Designing a nanobody against RNA polymerase subunit beta

The starting design is a nanobody that sits with its CDR2 and CDR3 loops against DNA-directed RNA polymerase subunit beta from Pseudonocardiaceae, possibly just one domain of it. All structures and binding effects here are computed predictions, not experimental findings.

Target sequence: MTTSTTGDPATRSDSTPEERCAFYRNEYCLPAAVDPVARRIVLPMGGLVGAVSMPHDLGRRVLAGLRVRMLAGPVIERPHTGRWTFITGPGHKPNEAVFADLLRFGASVAPLGDHIVLPSPDDERLGLWRWERKPTARGDFPPQSAVIATTRAMATSAAR

Starting nanobody: QVQLQESGGGLVQAGGSLRLSCTTSGFTFSSYIVSWFRQAPGEEREFVGAIFWEVGATDYADSVKGRFTISRDNAKNTFYLQMNSLKTEDTAVYYCAKISPDGSASDPDDVDYWGQGTQVTVSS

In silico complex, binder last:
């Protein structure tokens, strides 16, 4: 049995949100910010990054499909809701029929101008958000269109 | 700062129609996923349908599909729920809700902001 997991120093539970956010900006190339009221780390959706969220069972199949194509990127899990969020490159104006399909599958594209939560030390300690797949130092975010296409393919592929 | 207000509820006979409105404020154009939920006495909140503002994409619960239609008016920052062929089982308090960006449109636990609710009563 192969295990491939090592702790990332950025996941230390005693870091401040500001320290972790700086690490995300500097080492993961995520344009993250700290929400001073909520004390959470947020990632604004816009010209640099987007996000696609889905139930974790579908997410596992989508991640596997993306890995085969060498397009796997960062994935956040929200354990409380059983959802995975794929961080992607910026979104283009979406096709209405594509979005209707995604809504039907329980998937969603984070709206432009909104934000998602990145795991802070407190979020990790409390089990609220955690990395399922951490970003790399190169900031290689897959195209949103590729994640969406893979999601549609895997959602309709019930035999798997 | 984000606010949602429902209106248009009331009493209607079975087979009739009613149109609910949800006026929103504090949103940017590109940050809306709005869902309609309903709750009958003694029941959990039930998904009715959703719309993604930017593209107008919609989805509906099977129990209302073909009878209910969600639409939007960009100029008024308003979403609508057109309810046709109403049944007594449609009696409930109806809520509009803004869904979190990483949430499911159909899960009440993924709601960021709820409206106050409007009562719809369908009499036989």
């Amino acid at each position: 049995m192969t295990t491939s997991t090592t702790g990332d120093p950025a996941t230390r539970s005693d870091s401040t949100p500001e320290e972790r956010c700086a690490f995300y900006r500097n080492e993961y190339c995520l344009p993250a910010a700290v929400d001073p009221v909520a004390r959470r780390i947020v990632l604004p959706m816009g010209g640099l990054v987007g996000a696609v969220s889905m139930p974790h069972d579908l997410g596992r199949r989508v991640l596997a499909g993306l890995r085969v194509r060498m397009l796997a990127g960062p994935v956040i899990e929200r354990p409380h809701t059983g959802r995975w969020t794929f961080i992607t490159g910026p979104g283009h104006k979406p096709n209405e029929a594509v979005f209707a399909d995604l809504l039907r599958f329980g998937a969603s594209v984070a709206p432009l101008g909104d934000h998602i939560v990145l795991p802070s030390p407190d979020d990790e300690r409390l089990g609220l958000w955690r990395w399922e797949r951490k970003p790399t130092a190169r900031g290689d975010f897959p195209p949103q269109s590729a994640v969406i296409a893979t999601t549609r393919a895997m959602a309709t592929s019930a035999a798997r | 700062q984000v606010q949602l207000q429902e209106s248009g509820g009331g009493l209607v006979q079975a087979g009739g129609s009613l149109r609910l409105s949800c006026t929103t404020s504090g949103f940017t154009f590109s940050s809306y996923i709005v869902s309609w939920f309903r709750q009958a006495p003694g029941e959990e909140r039930e998904f009715v349908g959703a719309i993604f503002w930017e593209v107008g994409a919609t989805d509906y619960a099977d129990s209302v599909k073909g009878r209910f239609t969600i639409s939007r008016d960009n100029a008024k920052n308003t979403f609508y729920l057109q309810m046709n062929s109403l049944k007594t089982e449609d009696t409930a308090v109806y809520y509009c809700a803004k869904i979190s960006p990483d949430g499911s449109a159909s899960d009440p636990d993924d709601v960021d902001y709820w409206g106050q609710g409007t009562q719809v009563t369908v009499s036989s």

Numbering is sequential along each chain, and residues are the binder's unless marked as the target's. In CDR2, F52, V55 and A57 gather around target F99, on a helix. In CDR3, K98 forms a salt bridge with target D114, while D102 and D110 pair with target R78. Each candidate is made from, and compared with, the best design so far, called the parent.

1. What does I33L do, at a CDR1 position with no steady target contact? Prediction: It is expected to help greatly, and this candidate becomes the parent. L33 rests against target L103, as D59 now does, and P101 gains target I116. Moving the side chain's branch outward probably lets it reach the hydrophobic helix face.

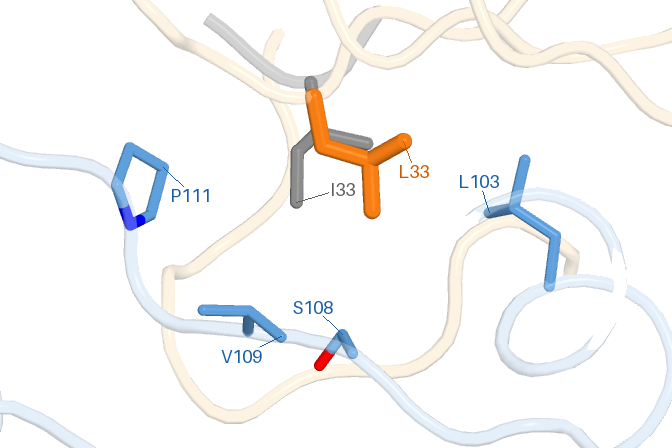
I33L near target L103 and P111, with the old side chain gray, the new one orange and target residues blue. The close-ups each come from a single predicted structure, whose polar contacts are dashed; the description keeps to bonds found in a majority of the models.

2. Y32 lies against target P111 and D114, G56 grazes target E96, and A57 meets target E96, F99 and A100. What follows from Y32K/G56N/A57W? Prediction: The set is expected to hurt badly, and no reliable binding position emerges. Tryptophan may crowd the helix, but no swap can be blamed alone.

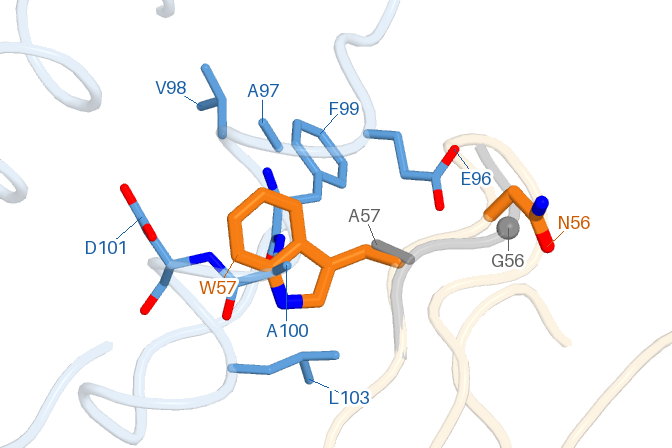
A57W and G56N, overlaid on the parent's pose, near target E96, F99 and A100.

3. S31 in CDR1 hydrogen-bonds to the backbone of target L112. How does S31V fare? Prediction: This swap is expected to hurt severely. V31 makes no lasting contact, and although F29 and V55 find new partners, contacts with target P94, A100 and I116 are lost. Serine's hydroxyl probably anchors the loop.

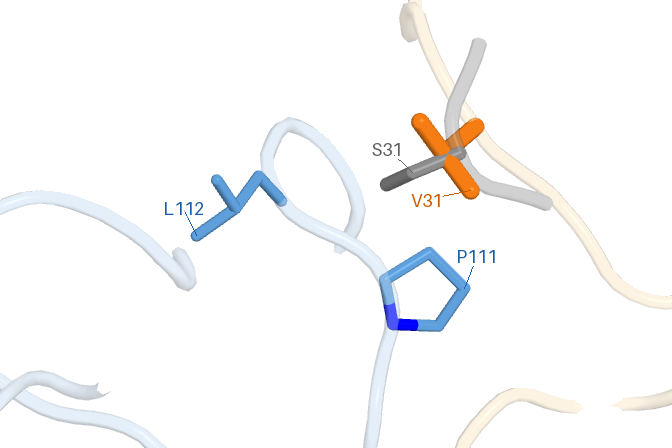
S31V beside target P111 and L112.

4. What about S104Y, where the CDR3 serine just brushes target R83 and G106? Prediction: It is expected to hurt greatly. The nanobody's placement becomes uncertain, perhaps because the ring needs more room than this spot offers.

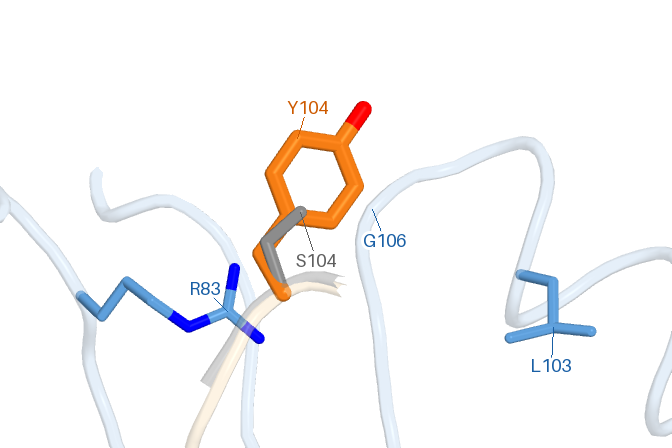
S104Y near target R83, L103 and G106.

5. V55 touches target P94, E96 and F99, G56 skims target E96, and P101 lies on target A110, D114, H115 and I116. What does V55Y/G56R/P101I bring? Prediction: Together the swaps are expected to hurt badly, leaving no convincing complex. Added bulk or altered loop shape could be responsible.

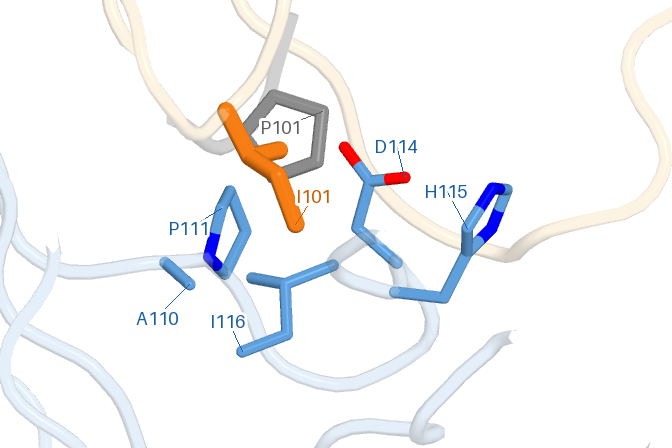
P101I among target A110, D114, H115 and I116.

6. Y32 contacts target P111 and D114, A57 target E96, F99 and A100, and D59 target L103 and R104. How does Y32F/A57T/D59F compare? Prediction: This combination is expected to hurt greatly. With no trustworthy structure, crowding along the helix is only a guess at the cause.

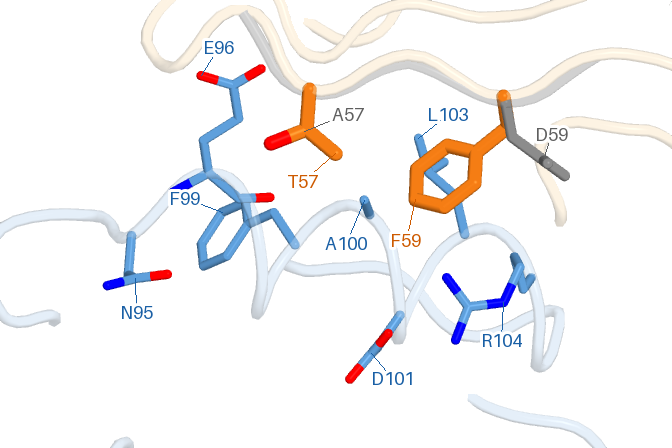
A57T and D59F, overlaid on the parent's pose, near target F99, A100, L103 and R104.

7. The binder's D112, in CDR3, lies near the like charge of target D114. What happens with D112L? Prediction: The swap is expected to hurt severely, and the binding arrangement is unresolved. The contacts do not explain this, though the aspartate may support its own loop.

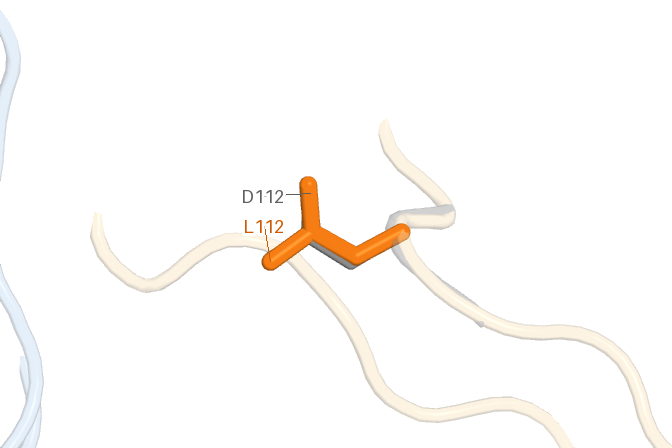
D112L overlaid on the parent's pose, with no target residue near enough to draw.

8. S31 bonds to the backbone of target L112, Y32 meets target P111 and D114, and L33 touches target L103. Where does S31Y/Y32I/L33F lead? Prediction: It is expected to hurt badly, with no dependable placement. Losing the serine may contribute, as candidate 3 suggests, but so may the other swaps.

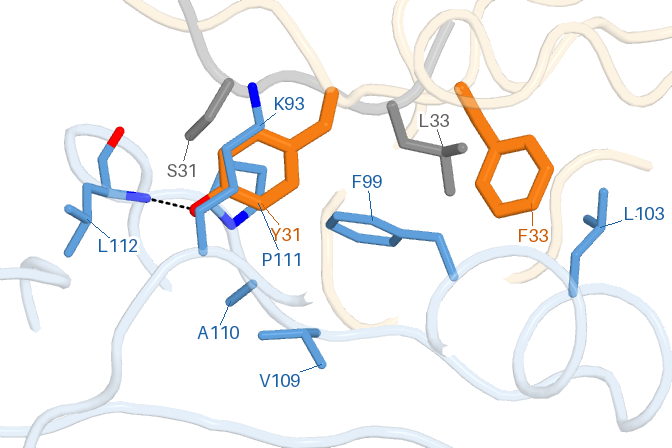
S31Y and L33F near target F99, L103, P111 and L112.

9. G103 in CDR3 makes a backbone hydrogen bond to target S108. What does G103E do? Prediction: Glutamate is expected to hurt greatly, leaving the complex ill defined. Despite the target arginines nearby, the loop probably needs glycine's small size or backbone freedom.

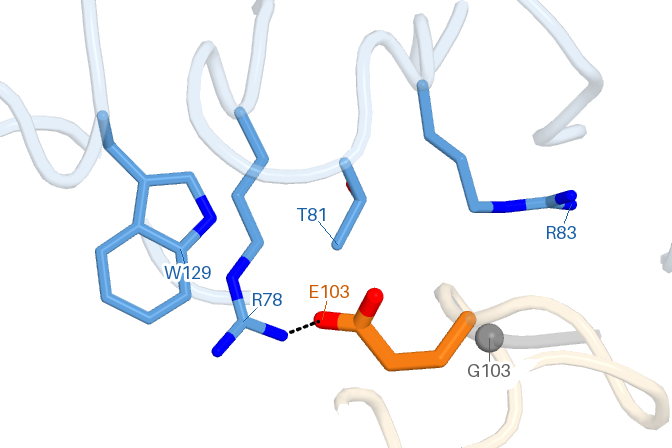
G103E near target R78, T81 and R83.

10. And P101A, replacing the proline that rests on target A110, D114, H115 and I116? Prediction: This swap is expected to help, and it is carried forward. A101 keeps only target A110 and D114, so added contact cannot explain the gain. Removing the ring may let CDR3 settle more comfortably.

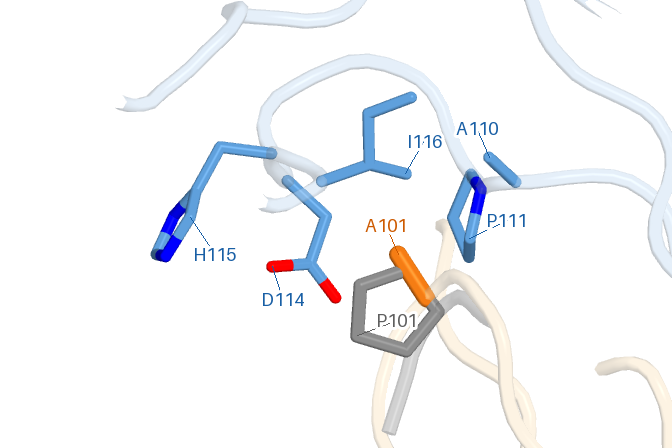
P101A beside target A110, D114, H115 and I116.

11. Y32 sits against target P111 and D114, L33 against target L103, and V55 against target P94, E96 and F99. What comes of Y32K/L33I/V55M? Prediction: The trio is expected to help, giving a new parent. K32 touches target D114, the restored I33 meets target P111, and M55 adds target K93 to valine's partners. S31 gains target G113 and D102 gains target T85 and I116, while E54, A57 and D59 lose target P94, A100 and R104, respectively. Lysine's charge and methionine's reach may both contribute, but neither is tested alone.

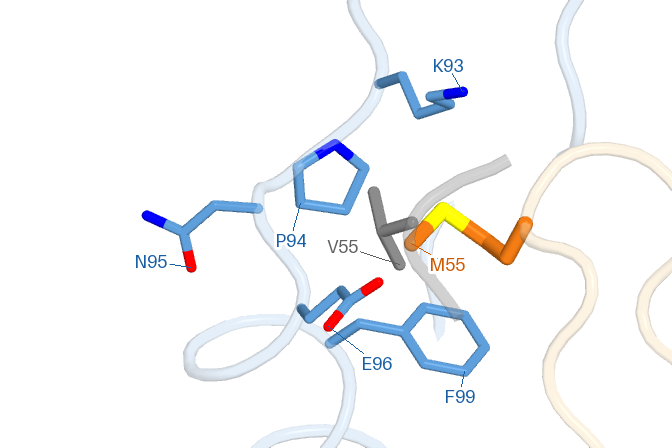
V55M near target K93, P94, E96 and F99.

12. S104 now leans on target R83. What is the effect of S104G? Prediction: It is expected to hurt. Glycine hardly reaches that arginine. Taken with the tyrosine result, this suggests that a small side chain fits best.

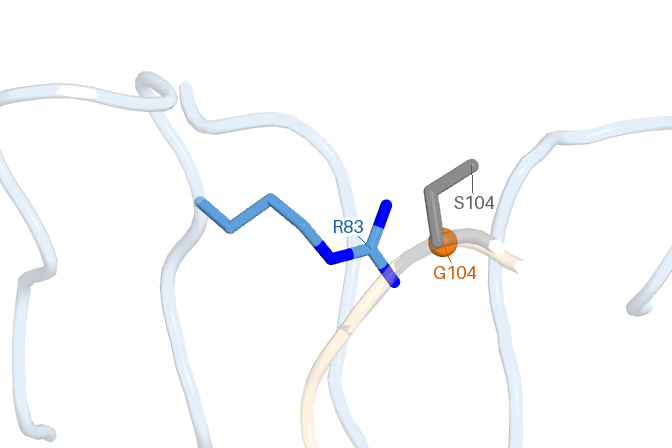
S104G beside target R83.

13. E54 in CDR2 contacts target K93 and L112, hydrogen-bonding to the latter's backbone. How does E54Y fare? Prediction: It is expected to make little difference, so the parent stays. Y54 bonds to the backbone of target V109 and rests on target P111, while M55 loses target E96. The gains and losses seem to cancel.

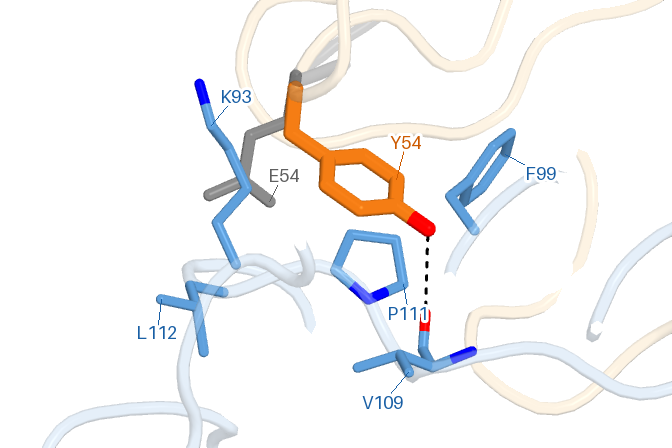
E54Y near target K93, V109, P111 and L112.

14. F52 lies on target F99 and L103, and I99 grazes target D114. D102 pairs with target R78, hydrogen-bonds to target S53, R83 and T85, and touches target I116. What does F52K/I99K/D102L do? Prediction: These swaps are expected to hurt severely, and no credible complex appears. Putting charge on a hydrophobic patch and removing a well-connected carboxylate are both plausible causes.

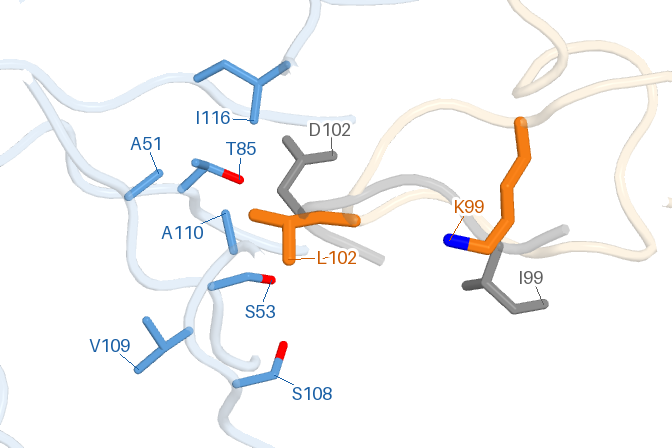
D102L and I99K near target S53, T85, A110 and I116.

15. In the current parent, G103 lightly touches target S53, R78, R83 and S108. How does G103E behave in this setting? Prediction: Again it is expected to hurt greatly, with the placement uncertain. The same result in two parents suggests a constraint of the position itself.

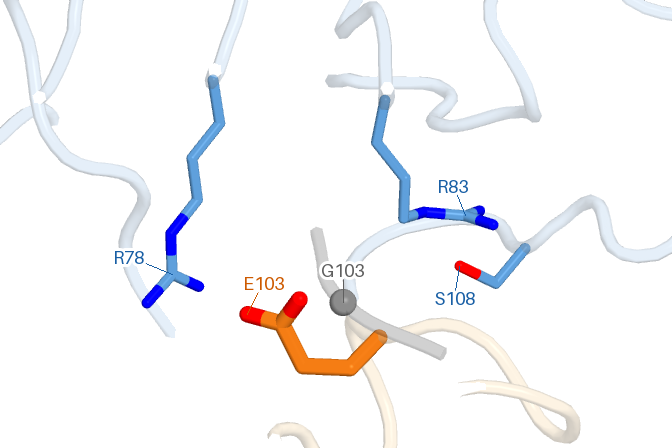
G103E near target R78, R83 and S108.

16. What of G103D, which puts a shorter acid where glycine brushes those same target residues? Prediction: Aspartate, too, is expected to hurt badly, and it yields no reliable arrangement. Glutamate's extra length therefore seems not to be the whole problem.

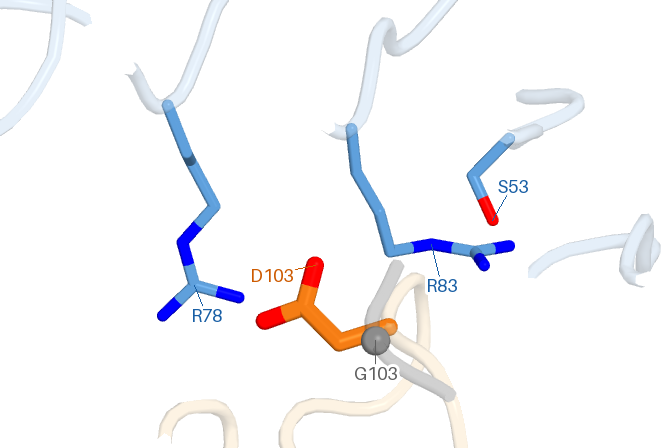
G103D, overlaid on the parent's pose, near target S53, R78 and R83.

The best design is candidate 11, which is predicted to bind far better than the start. It carries Y32K/V55M/P101A, with position 33 back at isoleucine.

Final sequence: QVQLQESGGGLVQAGGSLRLSCTTSGFTFSSKIVSWFRQAPGEEREFVGAIFWEMGATDYADSVKGRFTISRDNAKNTFYLQMNSLKTEDTAVYYCAKISADGSASDPDDVDYWGQGTQVTVSS

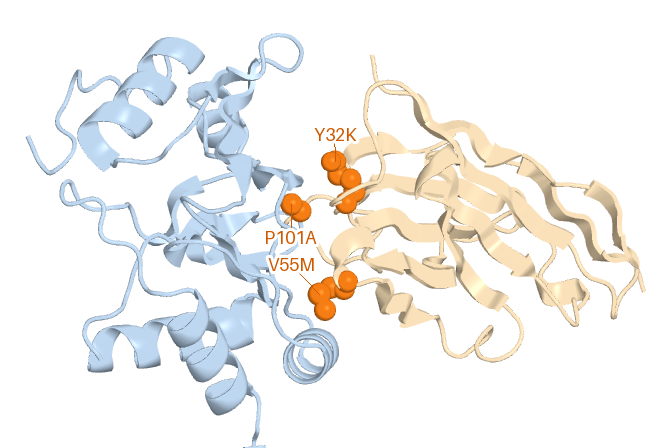
The final complex, with the target pale blue, the binder pale orange and the Y32K/V55M/P101A side chains as orange spheres.

What, then, does this target want? The predictions favor hydrophobic cover for target F99 and L103, supplied by F52, with M55 and A57 joining it on target F99. They also favor matched charges: K98, and perhaps K32, at target D114, and D102 and D110 at target R78, with D102 adding hydrogen bonds to the target's strands. Serine is preferred at 31, beside the backbone of target L112, and small residues suit the CDR3 tip: alanine at 101, glycine at 103 and serine at 104. Position 33 takes leucine or isoleucine, apparently depending on its neighbours, and 54 accepts glutamate or tyrosine.

The predictions argue against valine at 31, acids at 103, tyrosine or glycine at 104, and leucine in place of the binder's D112. New aromatic rings at 55, 57 or 59 also merit caution, though they appear only alongside other swaps.